The target is the LasR-specific antiactivator QslA domain-containing protein from Pseudomonas.

Target sequence: MGSTQPKHPGEYWGHVAPADGQPGMAMDWPVDCQPAMDAAVRHVERWFDEQGYSSNLWAAFFAGRSEQESYTQRVAYEAAFFWRVQQRLMGTAASAVLHA

Starting minibinder sequence: MSRRERRQRRRIRRAILRIMLFMLVYLFRNVNKGDDDDEEFRELIEEFAEFVEDFDDNDEDFFRALDLFFLLIFKLLKKIEKKRKQ

Folding the sequences together gives this model.
Amino acid sequence: MGSTQPKHPGEYWGHVAPADGQPGMAMDWPVDCQPAMDAAVRHVERWFDEQGYSSNLWAAFFAGRSEQESYTQRVAYEAAFFWRVQQRLMGTAASAVLHA
Amino acid sequence: MSRRERRQRRRIRRAILRIMLFMLVYLFRNVNKGDDDDEEFRELIEEFAEFVEDFDDNDEDFFRALDLFFLLIFKLLKKIEKKRKQ
Repeated sequence: MGSTQPKHPGEYWGHVAPADGQPGMAMDWPVDCQPAMDAAVRHVERWFDEQGYSSNLWAAFFAGRSEQESYTQRVAYEAAFFWRVQQRLMGTAASAVLHA
Repeated sequence: MSRRERRQRRRIRRAILRIMLFMLVYLFRNVNKGDDDDEEFRELIEEFAEFVEDFDDNDEDFFRALDLFFLLIFKLLKKIEKKRKQ
């Protein structure tokens, strides 16, 4: 029901889950983009866990993007990547650090 | 078909640029919470906002926007960290 969709263009559902008190996002894709979106989330998590706000966010972005096979999956990766960065920067944990 | 894919990509990348802008504005407000009014960053963020409005889905321009975003977010986070230690 939720994770499997018909095989028409624009019928694959992809999402970033709600996290850090921030909303998730979802959209339809012409191919299965969930693995690309999950990879984006993992690369953002790694960056925050290992480096924080260093200039290496560029490196995290392109490392994961280069793993994606199709142009559509790269665009989905891009969308999920920056959505997850937004969640981390505006989330409760980051808010405590930024405002304390 | 190829035209439709370009339109979808354009809409998605424009949305990404708006997310970046939202993050920059959010962080800028944190830098200016006290009395620190940084006109340089305000002007750069306004320039970024104009770029978002004019974006025509060209890879070179998108990656240039990424470069600017990564520079600005790095500088804003450093200023926030510096103010926090004071």

Every structure and binding outcome described here is computed rather than measured.

## Variant 1: F70I, L77D, I80M

The starting design is the first baseline. In its helix 3, F70 rests against target L57, W58, F61 and F82, L77 against Y53, and I80 against L98. If F70I, L77D and I80M are introduced, binding is predicted to weaken sharply. No reliable complex emerges. Losing a ring and adding charge to a hydrophobic face may both hurt.

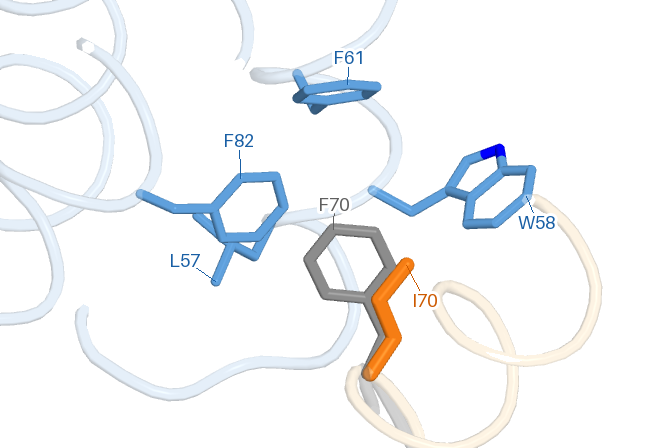
F70I overlaid on the baseline pose, with the old side chain gray, the new one orange, and target L57, W58, F61 and F82 blue. Here and below, any dashes link polar atoms that lie close in one sampled model; the text goes by what most predictions agree on, which may be fewer bonds.

## Variant 2: M23Q, F74I, L77I

Binder M23, in helix 1, touches target V85, Q86 and L89; binder L77 meets target Y53, which F74 only grazes. Carrying M23Q, F74I and L77I, the binder forms a far weaker predicted interaction than the baseline. Its placement becomes uncertain. Polar glutamine may suit that largely hydrophobic patch poorly, though its effect is not isolated.

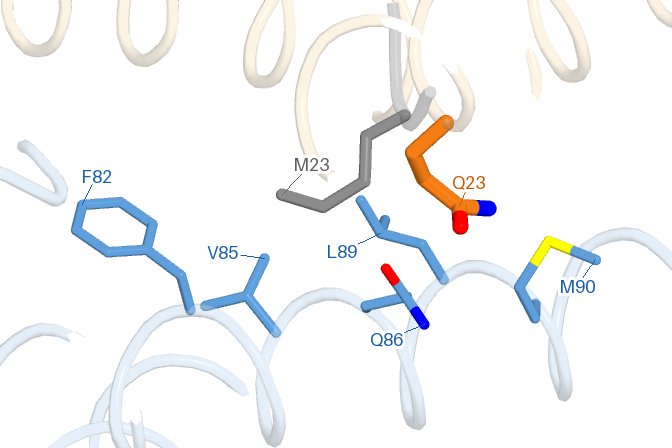
M23Q beside target F82, V85, Q86, L89 and M90.

## Variant 3: M20R, F22W, K33P

Binder M20 and F22 touch target F82 and M90 respectively, while loop residue K33 has no lasting partner. For the M20R, F22W and K33P variant, predicted affinity declines steeply. The model finds no dependable arrangement. Burying a charge against target F82 is one possible cause.

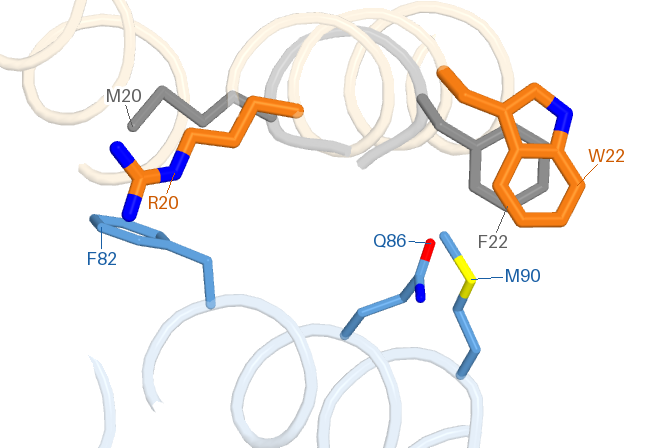
M20R and F22W overlaid on the baseline pose, with target F82, Q86 and M90.

## Variant 4: I16V, I19V, E81Q

The binder is altered by I16V, I19V and E81Q. Originally, I16 touches target E78, A79 and F82, I19 touches F82, W83 and Q86, and E81 hydrogen-bonds to Y53. The modelled grip loosens greatly. V16 loses target E78, V19 loses F82, and Q81 touches Y53 without the hydrogen bond, although binder L77 gains target L89. The shorter valines probably leave the interface underfilled.

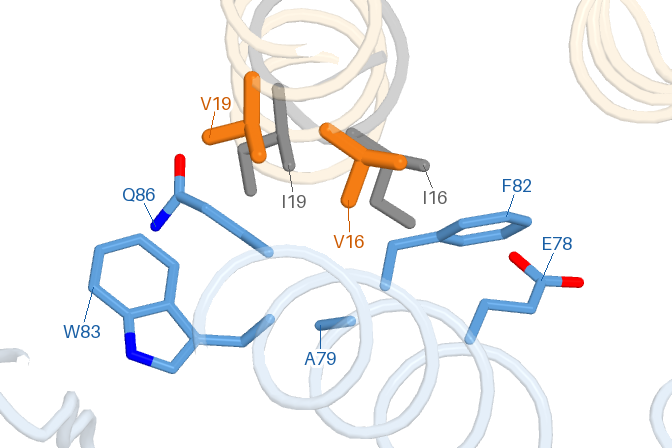
I16V and I19V beside target E78, A79, F82, W83 and Q86.

## Variant 5: F22R

Binder F22, in helix 1, lies against target M90. If F22R is introduced, binding is expected to improve. R22 keeps that contact and adds a hydrogen bond to target Q86. Arginine likely fits because its long stem packs while its tip reaches a polar partner. This variant becomes the baseline.

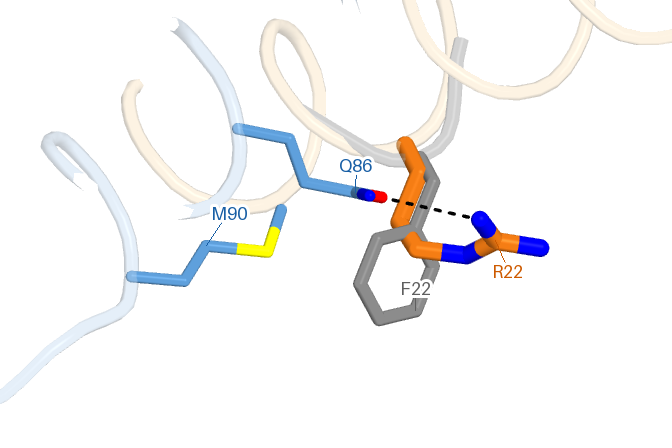
F22R beside target Q86 and M90.

## Variant 6: R22L

Binder R22 engages both Q86 and M90 of the target. Carrying R22L, the binder forms a much weaker computed interaction than the baseline. L22 only brushes M90, and binder E81 loses target Y53. Leucine's side chain cannot hydrogen-bond and apparently lacks the reach of arginine or phenylalanine, so R22 stays.

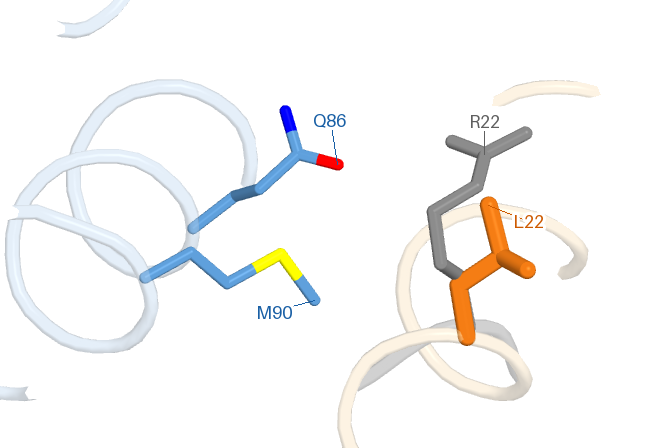
R22L beside target Q86 and M90.

## Variant 7: R13H, I19Y, F70L

Binder R13 forms a salt bridge with target E78 and a hydrogen bond with Y71, despite nearby R65. Binder I19 and F70 occupy patches that share target F82. For the R13H, I19Y and F70L variant, predicted affinity falls sharply. The binder shifts: H13 hydrogen-bonds to target E78 but loses Y71, Y19 loses F82, and L70 retains only L57. Binder R22 also loses its hydrogen bond. The new shapes seemingly disturb how both helices sit.

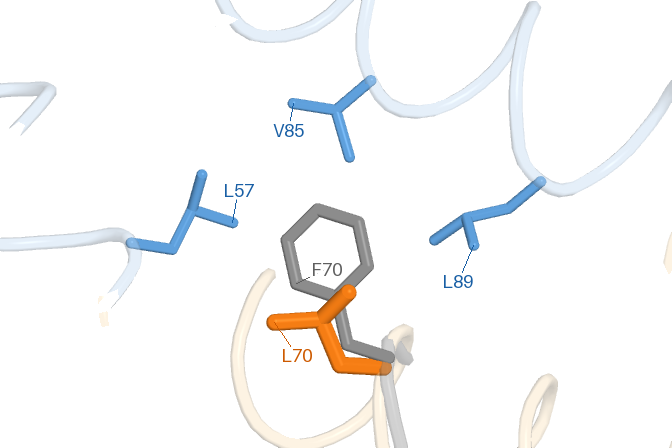
F70L with the old binder overlaid on the new pose, beside target L57, V85 and L89.

## Variant 8: F63W

The binder is altered by F63W, at a helix 3 position touching target F62 and R65. Its predicted grip stays about as it was. W63 keeps both partners, while binder D59 loses its hydrogen bond to target Y71. The larger ring appears to offer little, and the baseline is unchanged.

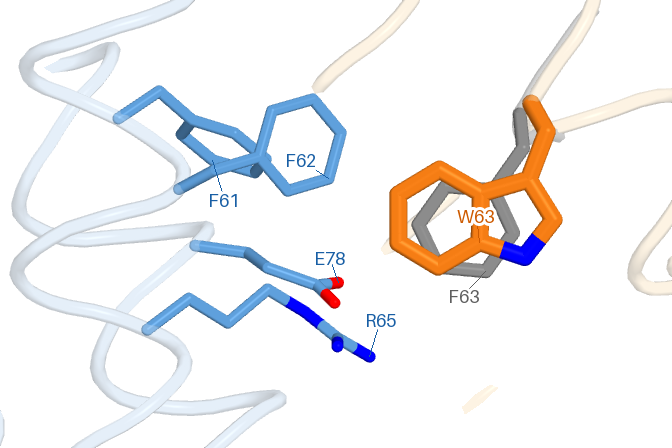
F63W beside target F61, F62, R65 and E78.

## Variant 9: R13E, I19W, E81Y

Binder R13 pairs with target E78, I19 meets F82, W83 and Q86, and E81 touches Y53. If R13E, I19W and E81Y are introduced, binding is predicted to weaken greatly. No trustworthy pose results. Glutamate would plausibly repel target E78, and tryptophan may crowd its site.

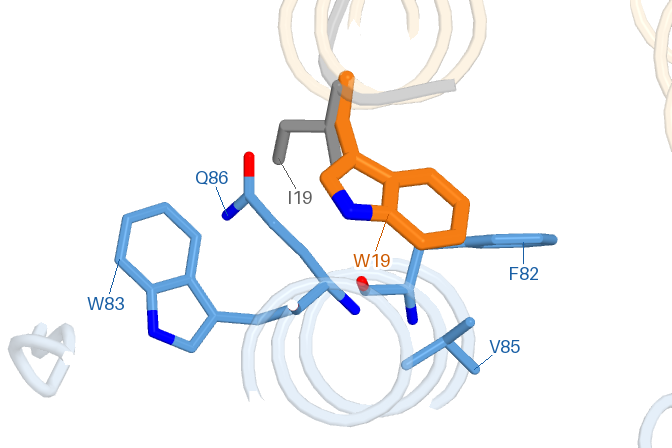
I19W overlaid on the baseline pose, with target F82, W83, V85 and Q86.

## Variant 10: F70L

Binder F70 nestles among target L57, W58, F61 and F82. Carrying F70L alone, the binder forms a far weaker predicted interaction than the baseline. L70 loses F61 and F82. Binder L66 and F74 gain target W58 and S54 respectively, but binder R22 and D59 lose their hydrogen bonds. This aromatic pocket seems to need a broad ring, beyond simple hydrophobicity.

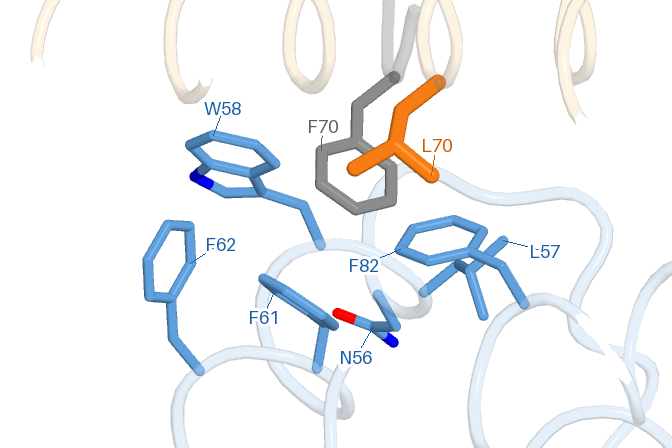
F70L beside target N56, L57, W58, F61, F62 and F82.

## Variant 11: F69W

Binder F69, in helix 3, leans on target F82. For the F69W variant, computed affinity holds roughly steady. W69 keeps F82 and also reaches target L57. There seems to be room for tryptophan, but the added contact brings no clear benefit, and F69 is retained.

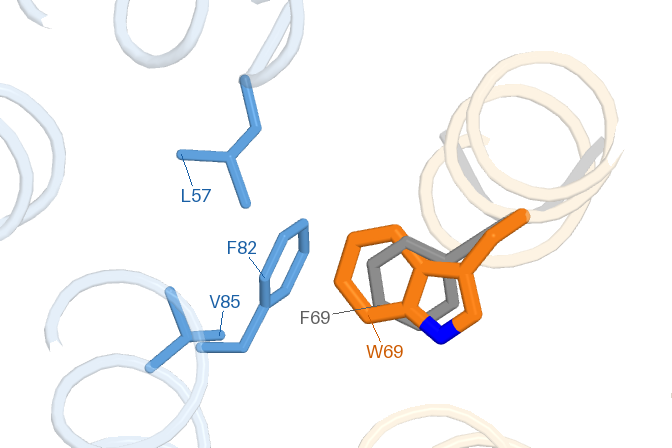
F69W beside target L57, F82 and V85.

## Variant 12: R22I, L66F, L77F

The binder is altered by R22I, L66F and L77F. In the baseline, R22 engages target Q86 and M90, L66 touches F61 and F82, and L77 touches W47 and Y53. The predicted grip loosens drastically, and the binder cannot be placed reliably. Isoleucine cannot supply arginine's hydrogen bond, and added bulk may crowd the interface, but these effects cannot be separated.

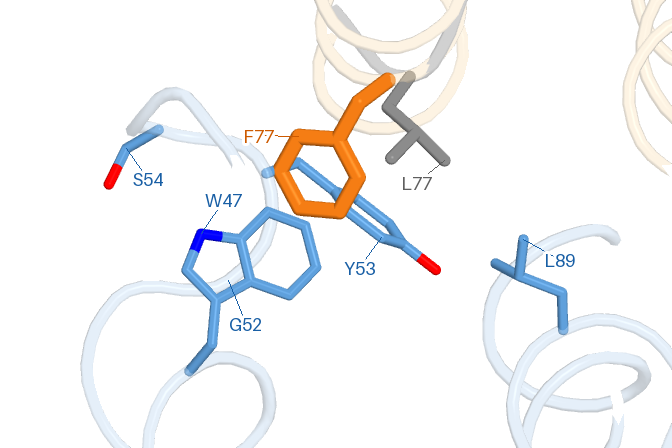
L77F overlaid on the baseline pose, with target W47, G52, Y53, S54 and L89.

## Variant 13: R9A, F63E, L77F

Binder R9, in helix 1, hydrogen-bonds to target Y71 and touches V75. Binder F63 meets target F62 and R65, and L77 meets W47 and Y53. If R9A, F63E and L77F are introduced, binding is predicted to improve.

A9 keeps both partners without the hydrogen bond. E63 forms a salt bridge with target R65, although like-charged E78 is close, and F77 adds target L89 to its neighbours. Binder L66 and F70 now touch target F62. Charge pairing and fuller packing may both help, but no single replacement can be credited. The result also suggests that L77F alone does not explain variant 12. All three replacements join F22R in the baseline.

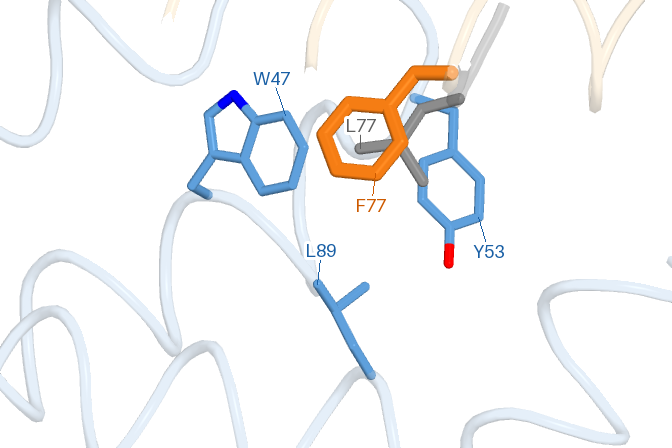
L77F beside target W47, Y53 and L89.

## Variant 14: M20F

Binder M20, in helix 1, sits against target F82. Carrying M20F, the binder forms a much weaker modelled interaction than the baseline. F20 finds no stable partner, and the binder moves. Its M23 and L27 gain target M90, but I19 loses Q86 and R22 loses both partners. A rigid ring probably cannot fit where flexible methionine does.

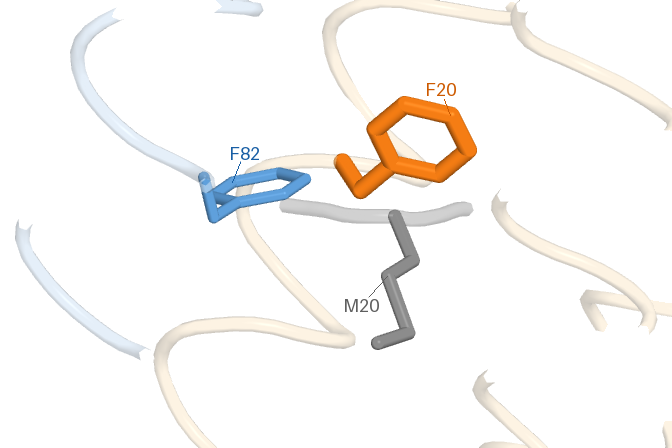
M20F beside target F82.

## Variant 15: I16F, L27F, F62A

Binder I16 touches target E78, A79 and F82, L27 touches L89, and the binder's own F62 touches E78. For the I16F, L27F and F62A variant, predicted affinity declines. F16 trades target E78 and F82 for M25, M27 and W83, F27 adds target M90 and A94, and A62 makes no lasting contact. Binder E5 and Q8 lose target P30 and the D28 backbone respectively. The new packing apparently fails to repay these losses.

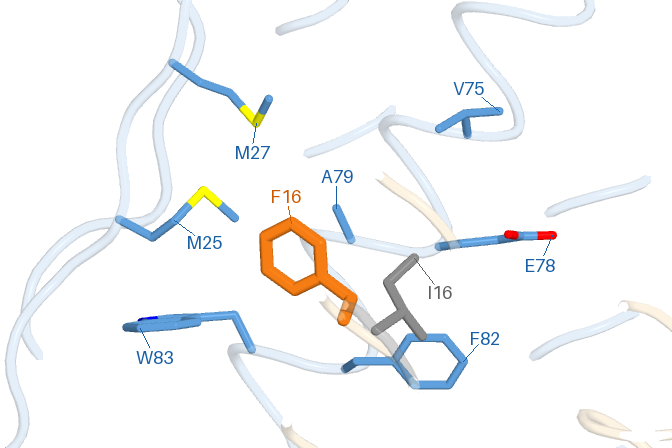
I16F beside target M25, M27, V75, E78, A79, F82 and W83.

## Variant 16: Y26F

The binder is altered by Y26F, removing the hydroxyl from a helix 1 ring that touches target M90. Its predicted grip is essentially unchanged. F26 keeps M90 and adds target L98. The hydroxyl seems dispensable, but the baseline keeps Y26.

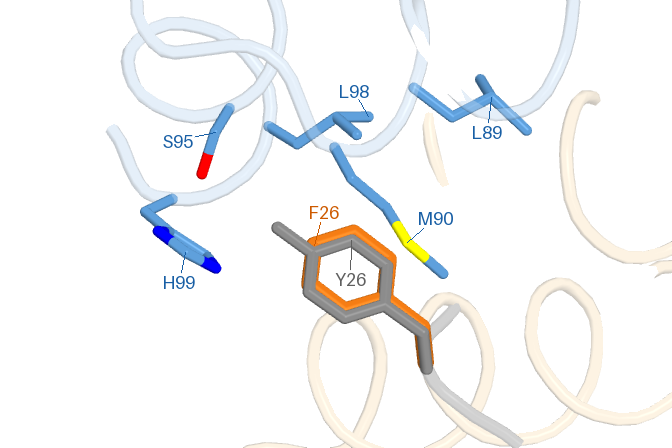
Y26F beside target L89, M90, S95, L98 and H99.

## What the predictions favor

The best design is variant 13, carrying R9A, F22R, F63E and L77F. It is predicted to bind far better than the starting design, with a confidently modelled interface.

Final sequence: MSRRERRQARRIRRAILRIMLRMLVYLFRNVNKGDDDDEEFRELIEEFAEFVEDFDDNDEDFERALDLFFLLIFKLFKKIEKKRKQ

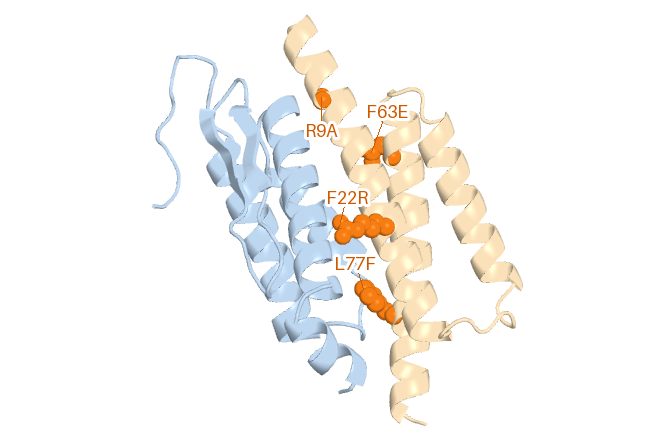
The final complex, with the target pale blue, the binder pale orange, and side chains that differ from the start as orange spheres.

The predictions favor a closely fitted hydrophobic face on binder helices 1 and 3, gathered around target F82. Single replacements support phenylalanine at binder position 70 and flexible methionine at 20. Combined replacements suggest, less firmly, isoleucines at 16 and 19, methionine at 23 and phenylalanine at 77.

Around this core, they favor polar side chains with matching partners: most clearly binder R22 with target Q86, and more tentatively binder R13 with target E78 and binder E63 with target R65.

They disfavor leucine at binder positions 22 or 70, phenylalanine at 20, and probably charges within the hydrophobic face. Tryptophan at 63 or 69 and phenylalanine at 26 are tolerated without predicted gain, so extra bulk or an extra contact is not enough by itself.